# Mutating a minibinder against the repressor NrdR

The target is NrdR, a transcriptional repressor from Actinomycetes: MRCLFCRSDDTKVIDSRTSEDGISIRRRRECQLCKRRFSTLETASLTVIKRNGTSEPFRREKVVTGVHKACQGRPVTKADLAVLAQRVEESLRASGNSQVDSNDIGLAILPELLRLDQVAYIRFASVYQDFDSLEDFSRAVERLKNQ

The starting design is a 68-residue minibinder: NIFEELERRLEGKDSKKFRVLKKLLKFIKKLDKKAKENPEDAEETEFEVSILLSVLQFMIDMYEEEDQ

A model of the two together, with the target as the first chain:
């Protein structure tokens, strides 16, 4: 891997660690020419295809932001949302696809919200799935009763 | 009272999305009345009313932000 500082290709790994979630590898590298050190993170590719056709890397922070309003006034902590975002990422990566869209992300969020807070779940589902009839609301409430 | 407040927030809003919310509010009022008239069977109905009110308030908030 090329040095960030002098662009020499002569860098070597001096330490490697698997991340806590087991899906990435943190490496410490040293340039053999300039002796400066830097860290890299290796992970499987996961990109989000936006509705306008552009792409961006998957980010857990966007999942947290996306569900935050549905959780307003609910007994849901920042730690709860961090765990939810991690499980959403794991679910998306388990499909084996390197590309997902907003629909795939929304579908991955729903079961995690349901485990976390029933009100937040229905709030998110009502907007995300565009509830447009009384039947949509009735089905969602029935799902909660069967949990 | 919460029903009068929500009726006021929906007053004059006639788009398709708000018409669904007006129907939902009428349905919730009917459930609430039913629960008060039949207290022996009220617990499940009161749970439904509380959930649907929370969702209705949330959707009104979301749609009002979208229209700004």
């Amino acid at each position: 891997m090329r040095c960030l500082f002098c662009r020499s290709d002569d860098t070597k790994v001096i330490d490697s660690r698997t991340s806590e979630d087991g899906i990435s590898i943190r490496r410490r590298r040293e340039c053999q020419l300039c002796k400066r050190r830097f860290s890299t993170l290796e992970t499987a590719s996961l990109t989000v295809i936006k509705r306008n056709g552009t792409s961006e890397p998957f980010r857990r922070e966007k999942v947290v932001t996306g569900v935050h309003k549905a959780c307003q006034g609910r007994p849901v902590t920042k730690a709860d949302l961090a765990v939810l975002a991690q499980r959403v990422e794991e679910s998306l990566r388990a499909s084996g696809n390197s590309q997902v869209d907003s629909n795939d992300i929304g579908l991955a969020i729903l079961p995690e919200l349901l485990r976390l807070d029933q009100v937040a779940y229905i709030r998110f589902a009502s907007v995300y799935q565009d509830f447009d009839s009384l039947e949509d609301f009735s089905r969602a409430v029935e799902r909660l009763k069967n949990q | 009272n919460i029903f009068e407040e929500l009726e006021r927030r929906l007053e004059g809003k006639d788009s398709k999305k708000f018409r669904v919310l007006k129907k939902l509010l009428k349905f919730i009022k009917k459930l609430d009345k039913k629960a008060k008239e039949n207290p022996e069977d009220a617990e499940e109905t009161e749970f439904e009313v509380s959930i649907l009110l929370s969702v209705l308030q949330f959707m009104i908030d979301m749609y009002e932000e979208e229209d700004q």

The site is mostly helical. Target residues Ile122, Val127, Leu134, Phe137 and Val141 offer a hydrophobic surface, bordered by Lys69, Arg123, Lys145 and a loop from Asp130 to Ser133. The binder meets it with helices 2 and 3. Below, residues numbered up to 68 are the binder's, and higher numbers are the target's.

Every structure and outcome here is a computer prediction, with nothing measured in a lab. Each mutant is built on, and compared with, the best design so far: the baseline.

## F27H

With F27H, in helix 2, the modelled interaction gets stronger. His27 touches target Leu134 as Phe27 did, using a smaller, more polar ring. Elsewhere, binder Glu48 moves clear of the negative Glu142 and loses some packing with Lys145. Reduced repulsion may help, but the contacts offer no clear explanation. F27H joins the baseline.

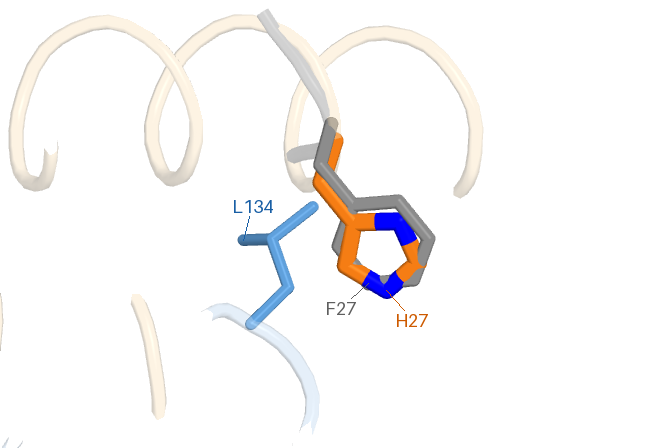
F27H beside target Leu134, with the old side chain gray, the new one orange and the target's residues blue. The close-ups each come from a single predicted structure, whose polar contacts are dashed; the text counts only contacts that most of the models share.

## E48D

E48D, in helix 3, leaves computed binding about level. The shorter aspartate keeps the salt bridge to target Lys145 but no longer reaches Val141, suggesting that charge matters more than length here. Glu48 stays.

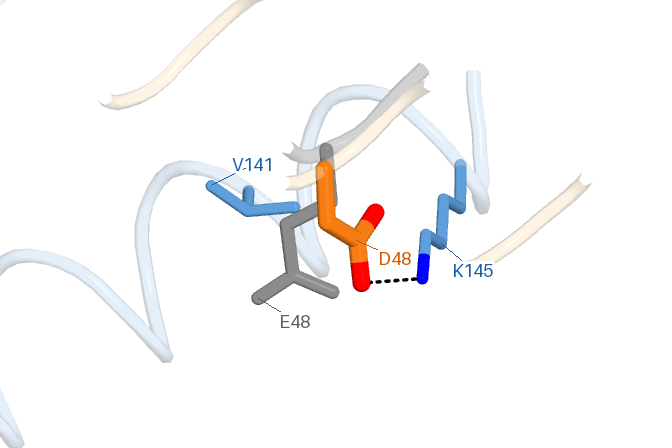
E48D with target Val141 and Lys145.

## M59I

The M59I mutant underperforms in silico. From helix 3, Met59 reaches both Ser126 and Phe137 on the target, while Ile59 meets only Phe137. A long, flexible chain probably fits this space better than a branched one, so methionine remains.

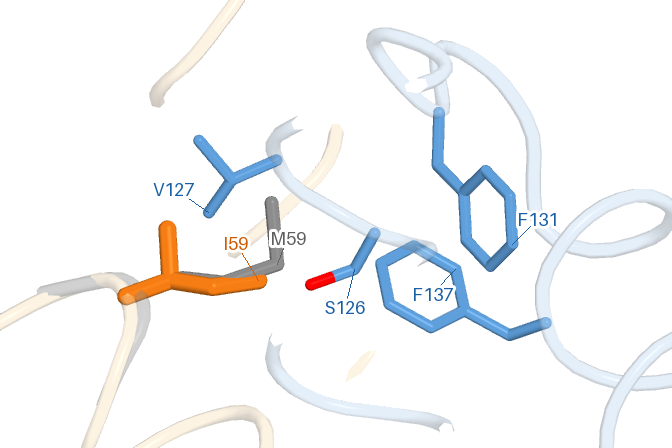
M59I with target Ser126, Val127, Phe131 and Phe137.

## S54F + V55Y

Computed binding drops sharply with S54F + V55Y. In the baseline's helix 3, Ser54 hydrogen-bonds to target Arg123, and Val55 sits against Ile122 and Phe137. The mutant cannot be placed reliably on the target. The new rings may crowd the interface, though their effects cannot be separated. Both are discarded.

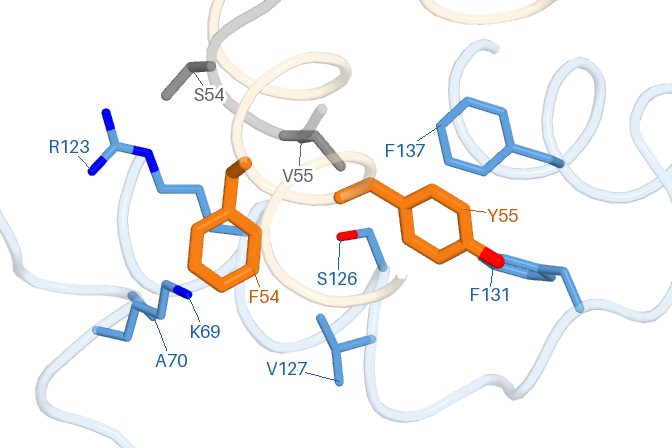
S54F + V55Y with nearby target residues, including Arg123, Ser126 and Phe137.

## V55M

V55M makes little difference to predicted binding. Methionine keeps valine's contacts with target Ile122 and Phe137 and extends to Ser126 and Phe131. The pocket appears to accept a flexible hydrophobic chain without rewarding the extra reach. Val55 is retained.

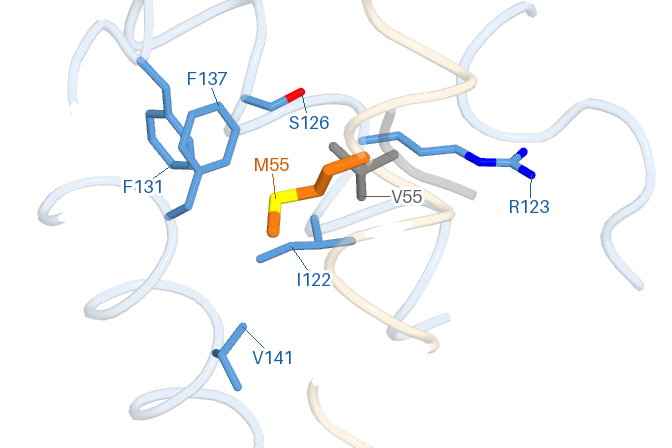
V55M among target Ile122, Arg123, Ser126, Phe131, Phe137 and Val141.

## E65R

The E65R mutant is predicted to bind more weakly. Glu65, near the end of helix 3, forms a salt bridge with target Lys69, and arginine puts a positive charge there instead. Repulsion is a likely cause, and binder Leu52 and Met59 also slip off Phe137. The baseline keeps its glutamate.

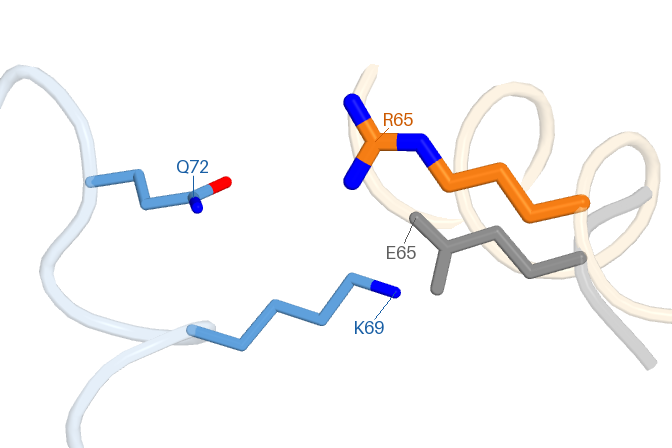
E65R near target Lys69 and Gln72.

## F58V

With F58V, the modelled interaction gets much weaker. Phe58 spreads from helix 3 across target Lys69, Ala70, Arg123 and Val127, where a flat ring can rest on the hydrocarbon stems of the charged residues. With valine, no dependable binding arrangement emerges. This baseline seems to rely on that coverage, and Phe58 stays.

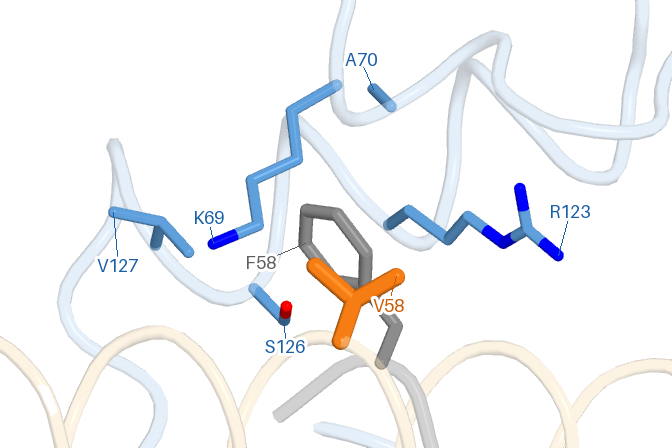
F58V with target Lys69, Ala70, Arg123, Ser126 and Val127.

## V55R

V55R underperforms badly in silico and is rejected. Valine nestles against target Ile122 and Phe137, whereas the arginine mutant has no trustworthy placement. A bulky positive group is probably costly in a hydrophobic pocket, particularly with Arg123 nearby.

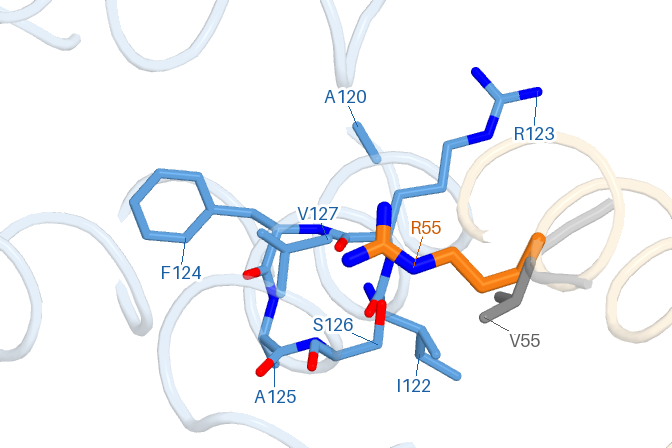
V55R laid onto the earlier design's pose, beside target residues Ala120 and Ile122 through Val127.

## L24Q + F47D

Computed binding goes far down with L24Q + F47D. Leu24, in helix 2, normally lies against target Leu134 and Phe137, while Phe47, in helix 3, only grazes Gln118. The mutant's position is too uncertain to read contacts from. Making Leu24 polar is a plausible cause, but Asp47 could contribute. Neither is kept.

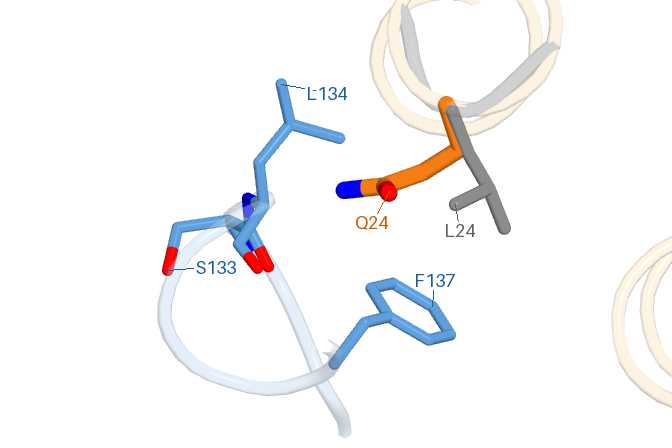
L24Q laid onto the earlier design's pose, with target Ser133, Leu134 and Phe137.

## F58Y

F58Y performs much like the baseline in silico. Tyrosine covers the same target residues as phenylalanine: Lys69, Ala70, Arg123 and Val127. The ring appears to do the work, with no evident benefit from the hydroxyl, so the baseline is unchanged.

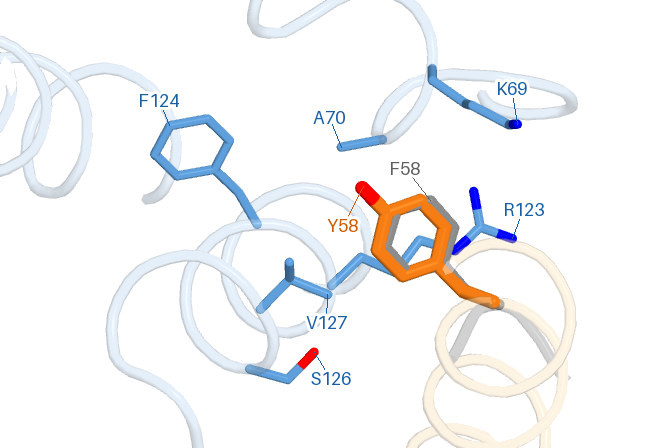
F58Y with surrounding target residues, including Lys69, Ala70, Arg123 and Val127.

## K23R + L52A

The K23R + L52A mutant is predicted to bind far more weakly. In the baseline, Lys23 in helix 2 leans on target Leu134, and Leu52 in helix 3 covers Phe137 and Val141. The mutant finds no convincing fit. Removing leucine's hydrophobic bulk looks more disruptive than exchanging positive residues, but the pair cannot establish that. Both are dropped.

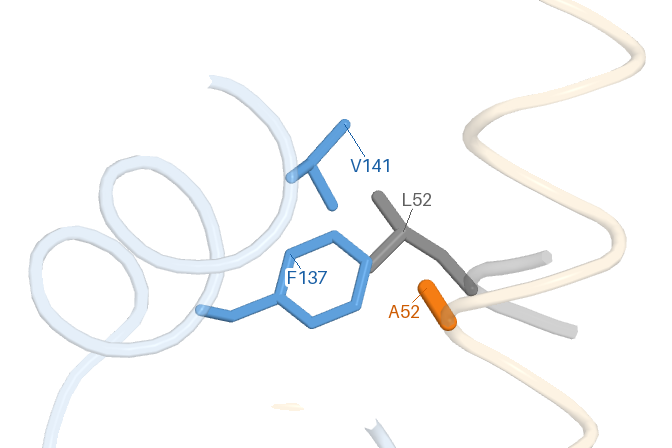
L52A opposite target Phe137 and Val141.

## F47M

Computed binding holds roughly steady with F47M. Phe47 only brushes target Gln118, and methionine makes no consistent contact, so there was probably little to lose. Phe47 remains.

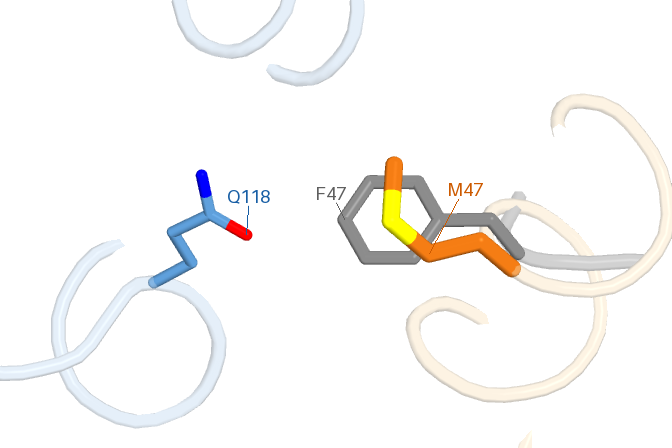
F47M near target Gln118.

## F47Q + V55W

F47Q + V55W greatly weakens the modelled interaction. It replaces a marginal contact with target Gln118 and valine's packing against Ile122 and Phe137, and the resulting complex is unreliable. Since position 47 tolerated methionine, an oversized tryptophan at 55 is the likelier culprit, though it is not tested alone. The pair is set aside.

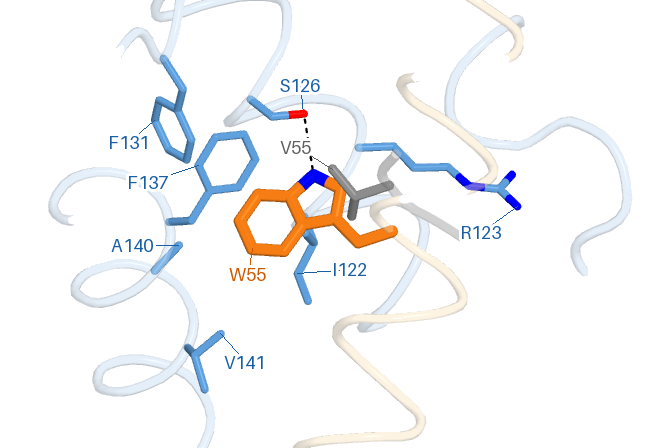
V55W with nearby target residues, including Ile122, Phe131, Phe137 and Val141.

## M62H

The M62H mutant outperforms the baseline in silico. Late in helix 3, Met62 rests against target Lys69, whereas His62 contacts Val127. Binder Met59 also reaches Val127, and Val20 picks up Ser133, although Lys23 and Leu52 lose touch with Leu134 and Phe137, respectively. The compact ring may seat this end of the helix better. M62H is carried forward alongside F27H.

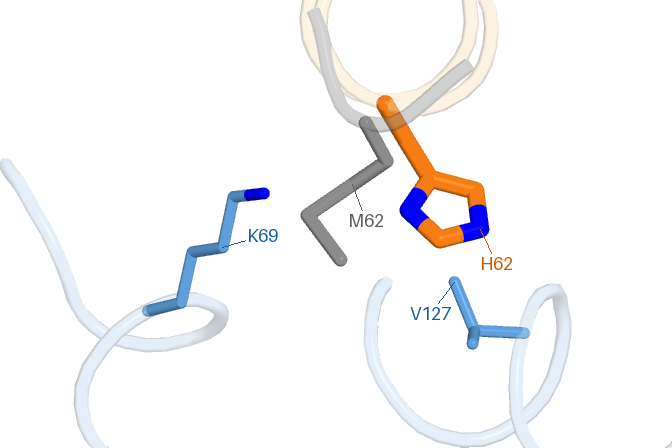
M62H with target Lys69 and Val127.

## L52K

With L52K, computed binding falls steeply. Leu52 contacts target Val141 in this baseline, and lysine touches both Val141 and Phe137. Binder Tyr63 even gains a hydrogen bond to Asp130, though several packing contacts disappear elsewhere. The likely problem is a charge pressed against a hydrophobic patch, where it must shed water. Leu52 stays.

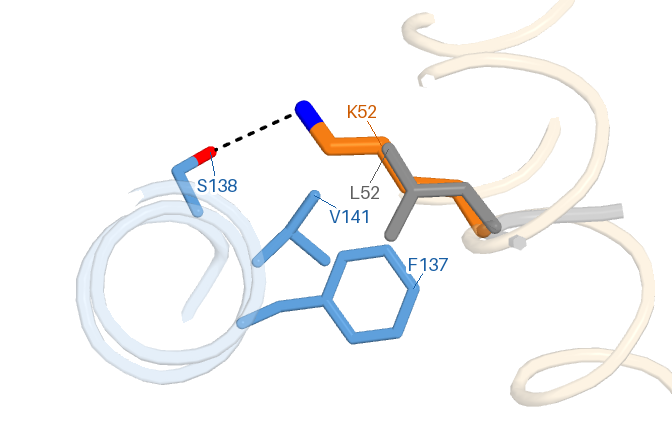
L52K with target Phe137, Ser138 and Val141.

## F47W + V55A

F47W + V55A is predicted to bind more tightly. Where Phe47 skimmed target Gln118, Trp47 hydrogen-bonds to it and lies against Gln118, Val141, Leu144 and Lys145. Tryptophan suits such a mixed surface, having both a broad ring and a hydrogen-bond donor.

Ala55 keeps Ile122 but gives up Phe137, which binder Leu52 regains. Ile51 now meets Gln118 and Ile122, while Ser54 loses its hydrogen bond to Arg123 and Met59 leaves Val127. The smaller residue may let the helix settle around the larger one, but neither mutation can be credited alone. Both enter the baseline.

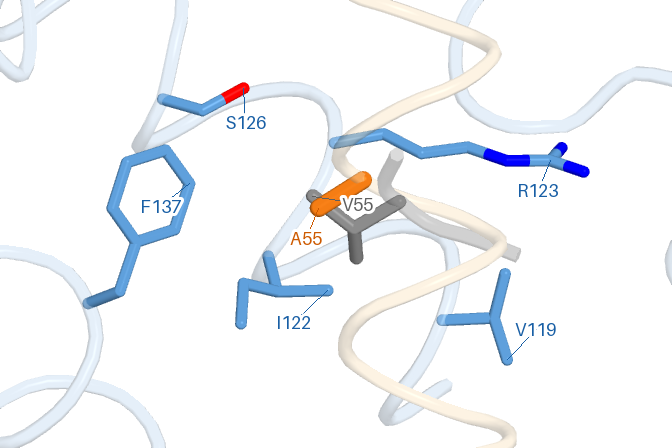
V55A with target Val119, Ile122, Arg123, Ser126 and Phe137.

## F58T + E65Y

F58T + E65Y leaves the modelled interaction about the same. Thr58 retains only target Arg123 from phenylalanine's broad footprint, and Tyr65 gives up the Lys69 salt bridge without finding a stable partner. Meanwhile, binder Ile51, Ala55 and Met59 gain Leu144, Phe137 and Val127, respectively.

Given F58V, this tolerance is surprising. The newer baseline may depend less on the ring at 58, and losing the charge at 65 may cost less than reversing it. The pair is not adopted.

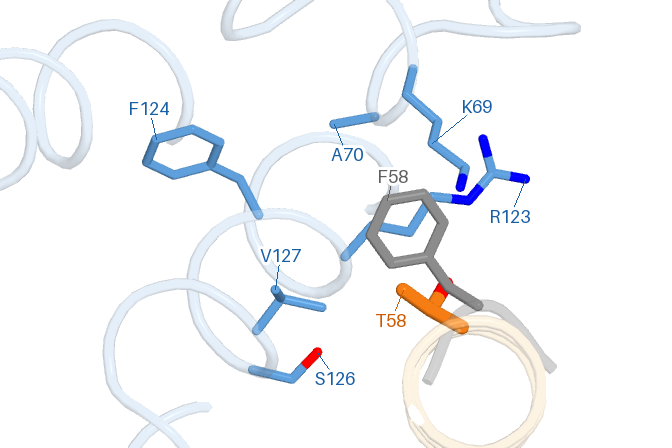
F58T with surrounding target residues, including Lys69, Ala70, Arg123 and Val127.

## K23E

Predicted binding hardly moves with K23E. Lys23 touches target Leu134 in this baseline, while glutamate has no lasting contact. That lysine contact comes and goes across other mutants, suggesting it is peripheral. Lys23 is left in place.

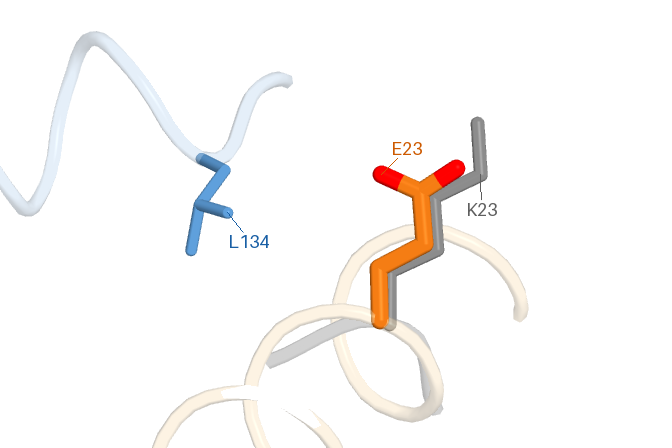
K23E near target Leu134.

## The final design

The best design carries F27H + F47W + V55A + M62H: NIFEELERRLEGKDSKKFRVLKKLLKHIKKLDKKAKENPEDAEETEWEVSILLSALQFMIDHYEEEDQ

It far outperforms the starting design in silico, and its interface is predicted with confidence.

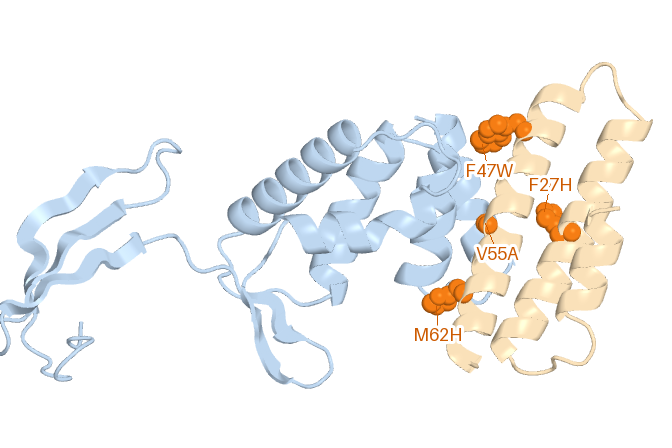
The whole final complex, with the target pale blue, the binder pale orange and side chains that differ from the start as orange spheres.

## What NrdR wants from a binder

The predictions favor a hydrophobic center. Binder Leu24 and Leu52 cover the target patch of Leu134, Phe137 and Val141, Ile51 meets Ile122, and flexible Met59 spans Ser126 and Phe137. Position 55 suits a small or flexible nonpolar residue, with the favored combination pairing Ala55 with Trp47, which reaches from Gln118 to Lys145.

Phenylalanine or tyrosine at 58 covers the surface between Lys69 and Val127, although the later design tolerates threonine there alongside Tyr65. Toward the edges, the models prefer histidine at 27 and 62, against Leu134 and Val127. Acidic residues at 44, 48 and 65 complement the target's lysines, while position 23 accepts either charge.

The predictions argue against positive charges at 52, 55 and 65, and against isoleucine at 59. Large rings at 54 and 55, a polar residue at 24, an acid at 47 and alanine at 52 also look risky, though that evidence comes only from paired mutations.